The target was a DUF2383 domain-containing protein from Gammaproteobacteria. Its binding site was a mostly helical surface with a short loop, offering charged, polar and nonpolar side chains as well as exposed backbone. The binder was a 92-residue minibinder that met this site with two helices. Nothing was tested at the bench, so all structures and effects on binding described here are computed predictions.

Target sequence: MFATPDARLVQDLLSLCRDGRLFYQEAARAVDDSELQSLFREMAAVRAQVAKALSLKVVAGTQAPPGNQAARMQALYLRLASHLGQDRDFRYVAQLEEAEDSVLARLRDGVQALHSKPLAQDLADCLADIQLTHDRMKAIKDGLLAPKH

Starting binder sequence: NPIIARLERREERLRKQTLAKKERLSELLEEREEYYDIIEETESSEIIENSQDEIAYLNDQIDEVLDQLRSIARELDAVAAELEIERALAAQ

Predicted complex (target, then binder):
């Protein structure tokens, strides 16, 4: 028996979260600022949590192809690796906040599009944490990079 | 410490609000799933159209609950930050 209408959406969301987890893990290693390191580790951890919740409900046998977000995240990492110093940390935040708007919108759309109550509930349960990390990144991007404490 | 006690009471109220909103969300998602099941089991265009209208209405309510949960989470984050500061001061 082939996958339900939700199975493809789940695979797309899994791909999105797994790619984001990898990217934020590498971004945390790349930045010098300890608050950014902590934020990026948290963002990676939340993606891992979503991916874990969704993967427990995936019907075996069908794998969606990787999304454009994975390729965009890899390209962003490579560009950032070529920059050094404080300019690199700013470039990380500016690029990542824009990508996060798209990711957040896709995750919220997932709650609306998933037919299965358990799947939609699991995603929605993670959404508040995802939005908090996005809010912190947006505040940093909007020119709040001056010393915080 | 009266400041810490007030912040802890606010935190408790916000957590109760979160649980209430998550329960409401669960009810909305369950009702929406039932309408999706109805659509999959019928060939009546009238029943399908009515079910799709109900799903759209439920999705609007789901969006509102998600926004409320986001707002509560922001307040909890602010309270946690304030508690961290006040507890550090009290430990001096």

Binder helix 1 lay along the target's L114–S116 loop and its flanking residues, while helix 2 ran across the target from Q112 and R108 to D135. Each swap was made in the current lead, initially the starting binder, and compared with it.

## Design 1: L66F

L66F was predicted to leave the binder far less sticky toward the target. L66, on helix 2, had rested against target V111, L127 and R108, whereas the variant could not be placed reliably on the target. Phenylalanine is also hydrophobic, but its broad, rigid ring probably did not fit the space that leucine filled.

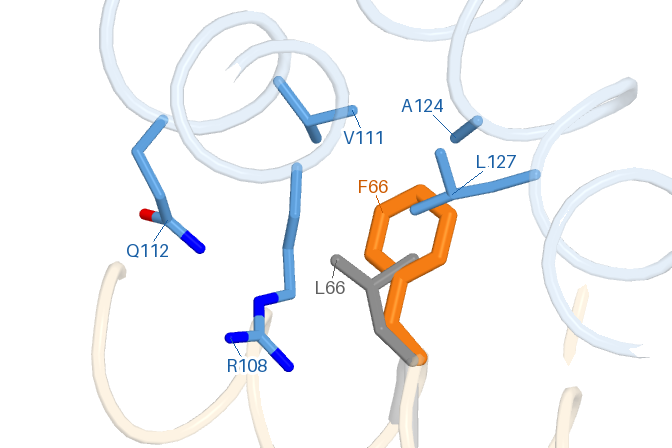
L66F overlaid on the earlier pose near target R108, V111 and L127, with the old side chain in gray, the new one in orange and target residues in blue. Throughout, dashed lines are the polar contacts of just the one model drawn; some don't hold up in repeat predictions, and the text doesn't count them.

## Design 2: R74E

R74E registered a drop in predicted affinity. On helix 2, R74 had formed a salt bridge with target D135. Glutamate put a negative charge beside that aspartate, and the exchange of attraction for repulsion plausibly accounted for the loss. R74 was retained.

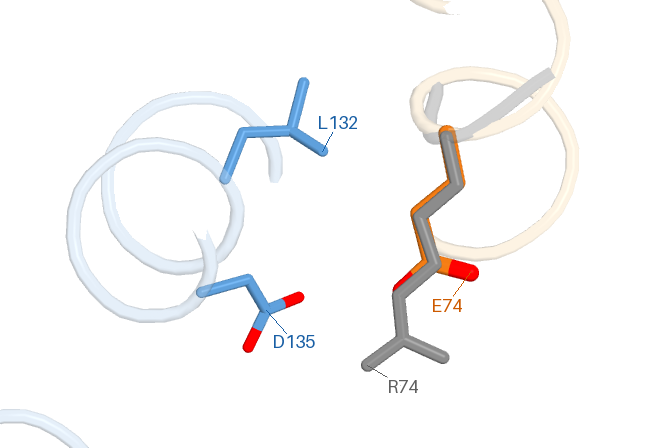
R74E with target L132 and D135.

## Design 3: Y36T

The modelled effect of Y36T on binding was strongly detrimental. Y36, on helix 1, had lain against H115 in the target loop, and no dependable binding arrangement emerged with threonine. This short, branched side chain probably lacked the reach and flat surface needed to cover the histidine.

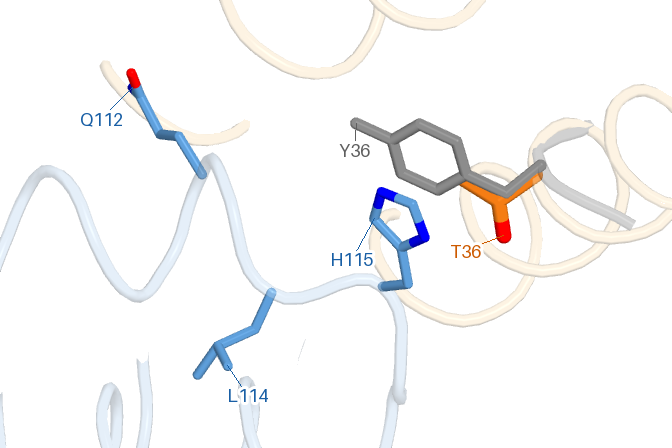
Y36T with target Q112, L114 and H115.

## Design 4: R32E

Against the current lead, R32E was expected to lose on binding by a wide margin. From helix 1, R32 had hydrogen-bonded to the backbone of target V111, Q112 and L114, but the position of the variant on the target was uncertain. Arginine is well suited to donating hydrogen bonds to carbonyl oxygens exposed at the end of a helix. Glutamate cannot normally donate them, and its negative charge may have been unwelcome there too.

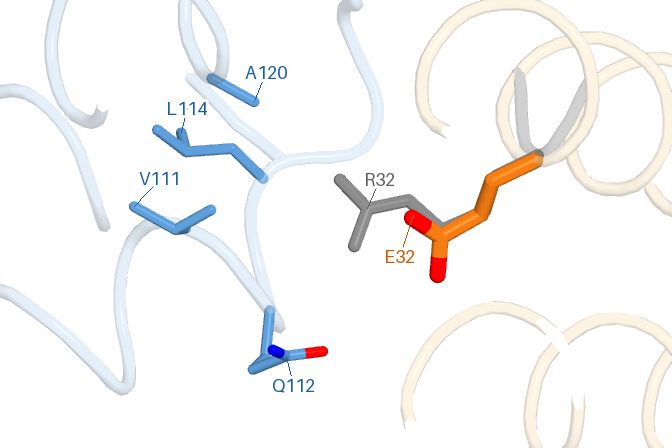
R32E overlaid on the earlier pose near target V111, Q112 and L114.

## Design 5: R32Y

R32Y made the binder much less sticky in the prediction. Again, the hydrogen bonds from R32 to the target backbone gave way to a complex that could not be modelled with confidence. Tyrosine is neutral, so the introduced negative charge could not explain both failures. The common cause was more likely the loss of arginine's branched donor group, which a hydroxyl on a stiff ring could not replace.

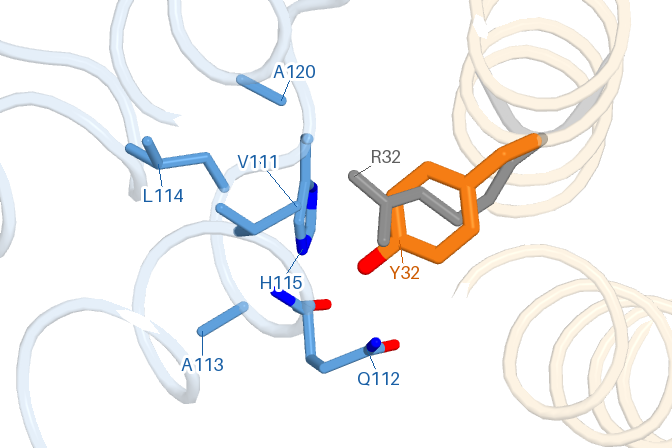
R32Y overlaid on the earlier pose near target V111, Q112, L114 and H115.

## Design 6: L25M

With L25M, predicted affinity stayed essentially flat. L25, on helix 1, had only grazed target Q121 and A124, whereas the longer methionine settled against A124. Binder S26 also gained a backbone hydrogen bond with target Q121, and binder E30 came to rest on target K117. These additions brought no evident benefit, suggesting a tolerant position at the rim, and the swap was not kept.

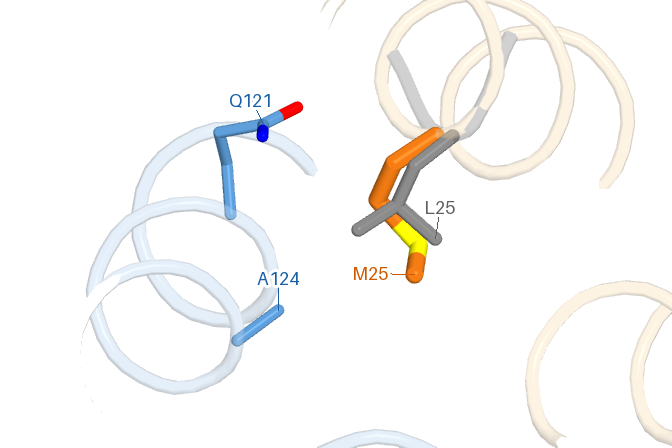
L25M with target Q121 and A124.

## Design 7: L29Y

The computed effect of L29Y on binding was severely unfavorable. L29, on helix 1, had nestled among target K117, A120 and Q121, and the tyrosine variant yielded no trustworthy complex. Alanine and the aliphatic parts of lysine and glutamine can form a shallow hydrophobic seat. Tyrosine was presumably the wrong size and shape for it.

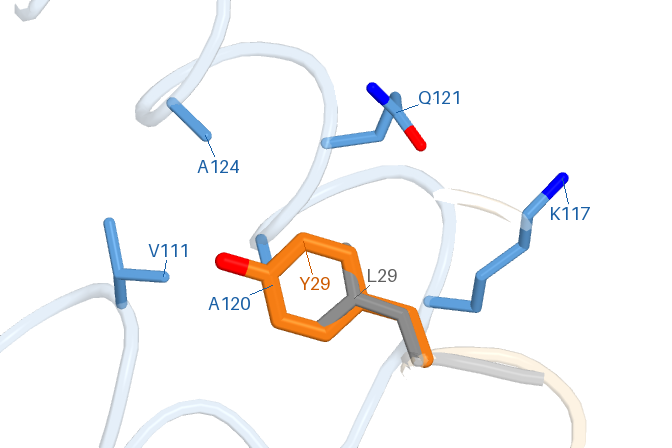
L29Y overlaid on the earlier pose near target K117, A120 and Q121.

## Design 8: Y36H

Y36H was predicted to beat the current lead on binding. Histidine lay against target H115 as tyrosine had, and on helix 2, binder N59 gained a backbone hydrogen bond with target Q112. Given the threonine result, this position appeared to need a ring, and the smaller one may have let the helices settle more closely. The contacts did not establish that explanation. Y36H was carried forward in the new lead.

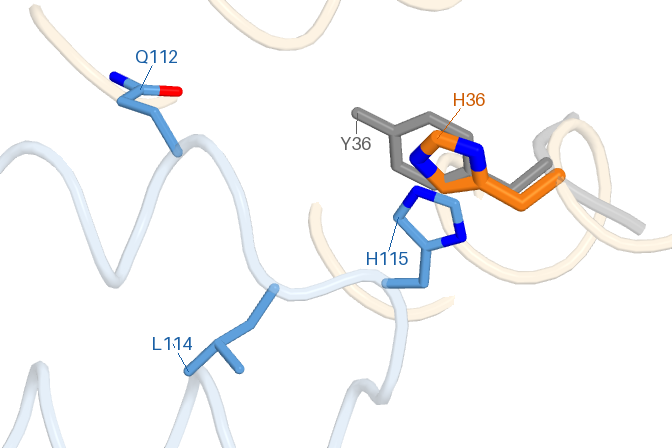
Y36H with target Q112, L114 and H115.

## Design 9: R70D

R70D rendered the binder stickier toward the target in the model. R70, on helix 2, had leaned on target Q131 but held its positive charge close to target R108. Aspartate formed a salt bridge with R108 and preserved the Q131 contact, while binder R74 now also packed against Q131.

The gain probably came from turning a repulsion into an attraction. One helical turn away, placing an acid at position 74 had done the reverse, so the preferred charge seemed to depend on the nearest target residue. The current lead now carried Y36H and R70D.

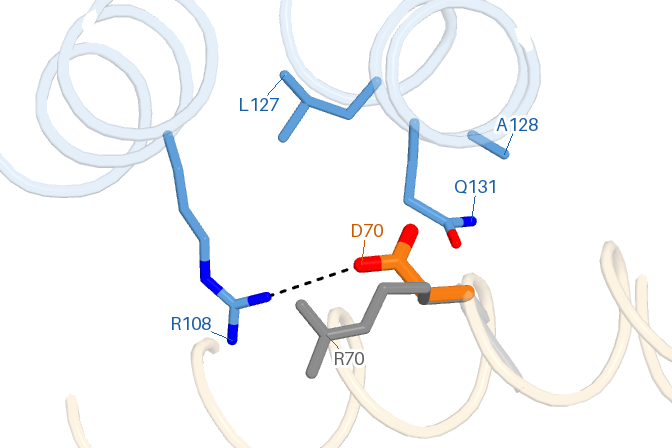
R70D with target R108, L127, A128 and Q131.

## Design 10: R32I

Predicted affinity fell sharply with R32I. In the current lead, R32 both hydrogen-bonded to the backbone of target V111, Q112 and L114 and packed against Q112. No convincing placement was found for the isoleucine variant, whose side chain offered bulk but no hydrogen bonds. Acidic, aromatic and aliphatic replacements had all fared badly, consistent with a need for arginine's reach and donors.

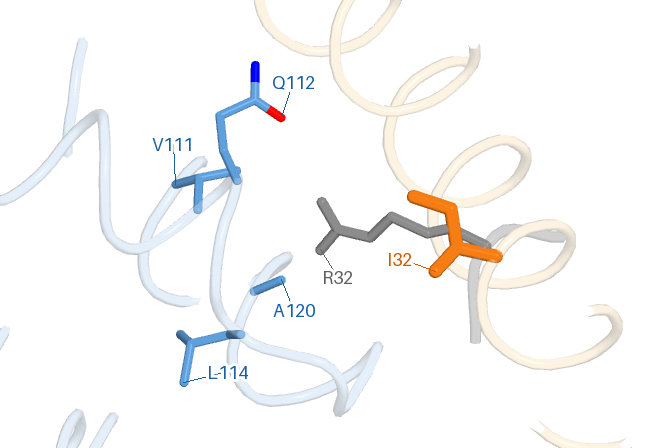
R32I overlaid on the earlier pose near target V111, Q112 and L114.

## Design 11: D77R

The predicted effect of D77R on binding was about neutral. D77, on helix 2, had touched target L132. Arginine kept that contact and added a salt bridge to target E42. An exposed ion pair often gains little over hydration by water, which may be why it made no clear difference. D77 was retained.

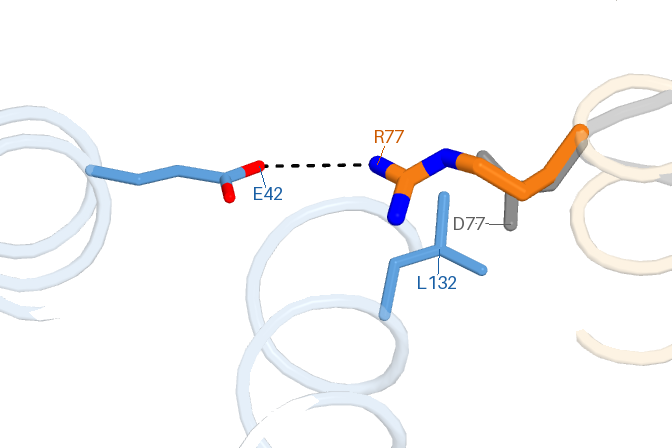
D77R with target E42 and L132.

## Design 12: S26Y

Relative to the current lead, S26Y was expected to lose heavily on binding. S26, on helix 1, had hydrogen-bonded to target K117, but the variant's binding mode was left unresolved. Tyrosine carries its hydroxyl much farther from the backbone, so it may have both missed the lysine and crowded the interface.

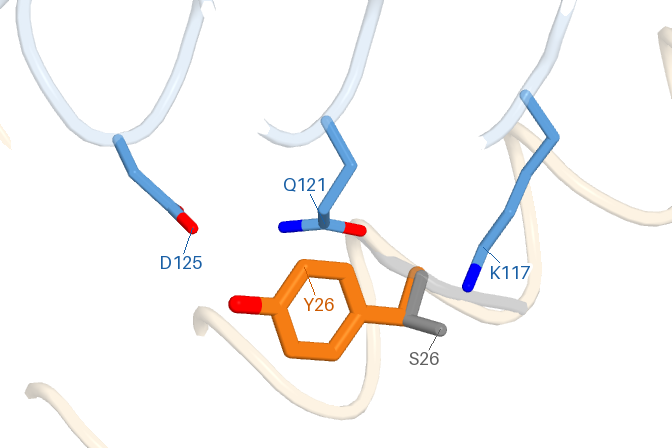
S26Y overlaid on the earlier pose near target K117, Q121 and D125.

## Design 13: N59L

N59L left the binder less sticky toward the target, as modelled. Like asparagine, leucine at this helix 2 position packed against target Q112 and kept the backbone hydrogen bond with it. However, binder R32 lost its packing against Q112. A nonpolar side chain may have disturbed this polar cluster, although the contacts explained the decline only in part. N59 was retained.

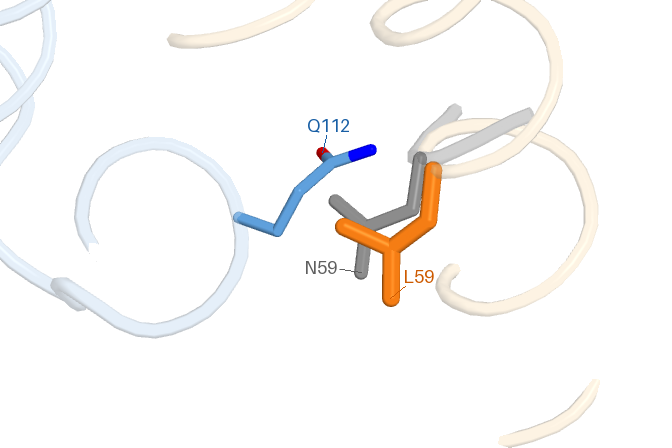
N59L with target Q112.

## Design 14: D63E

D63E registered no real change in computed affinity. In the current lead, D63 on helix 2 engaged target R108 through a salt bridge and a backbone hydrogen bond. Glutamate kept the salt bridge but traded the backbone bond for a hydrogen bond to target Q112. That glutamine also gained a hydrogen bond from binder R32 and packing from binder I62. Either acid apparently served, and the swap was not adopted.

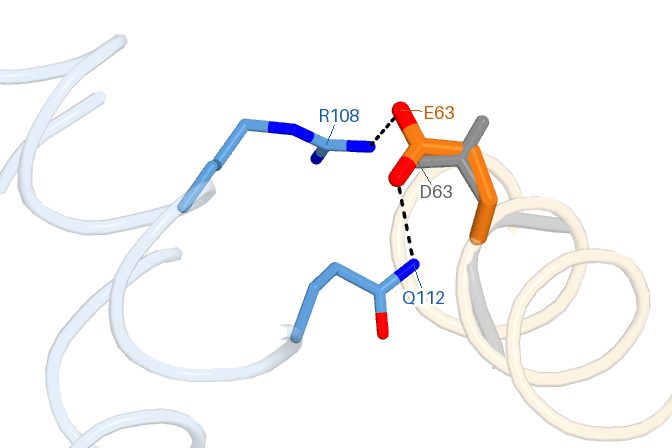
D63E with target R108 and Q112.

## Design 15: L29V

The modelled effect of L29V on binding was markedly detrimental. Whereas L29 had fitted among target K117, A120 and Q121, the valine variant could not be positioned with any certainty. Valine is shorter and less favorable in helices, and it probably left the seat underfilled. With tyrosine also failing, the position seemed to select for leucine's particular size and shape.

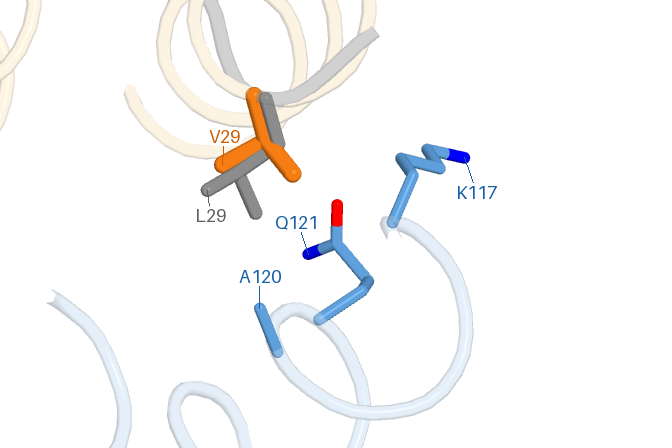
L29V overlaid on the earlier pose near target K117, A120 and Q121.

## Final design and target preferences

The best design overall was design 9, carrying Y36H and R70D. It was predicted to bind far better than the starting binder, and its interface was modelled with confidence.

Final binder sequence: NPIIARLERREERLRKQTLAKKERLSELLEEREEYHDIIEETESSEIIENSQDEIAYLNDQIDEVLDQLDSIARELDAVAAELEIERALAAQ

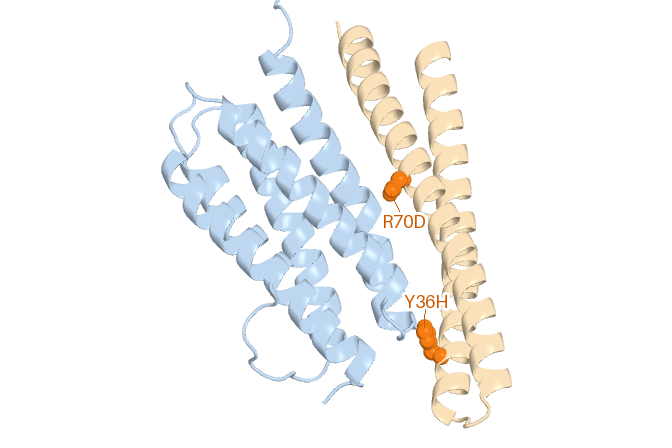
The whole final complex, with the target in pale blue, the binder in pale orange and the side chains changed from the start as orange spheres.

On binder helix 1, the predictions favored arginine at position 32 to hydrogen-bond to the target backbone, and a ring at 36, histidine over tyrosine, against target H115. They also favored leucine at 29 and a small polar serine at 26, both contacting target K117. Binder E33 engaged that lysine as well but was never varied.

On helix 2, they favored leucine at 66 against target V111 and L127, and asparagine over leucine at 59 beside target Q112. Charges were best matched locally: binder D63, D70 and the unvaried D67 paired with target R108, while binder R74 paired with target D135.

The predictions argued against replacing R32, removing the ring at 36, placing aromatic side chains at 26, 29 or 66, shortening L29, and setting like charges beside target R108 or D135. Positions 25, 63 and 77 tolerated the swaps tried, but their new contacts brought no clear gain in predicted binding.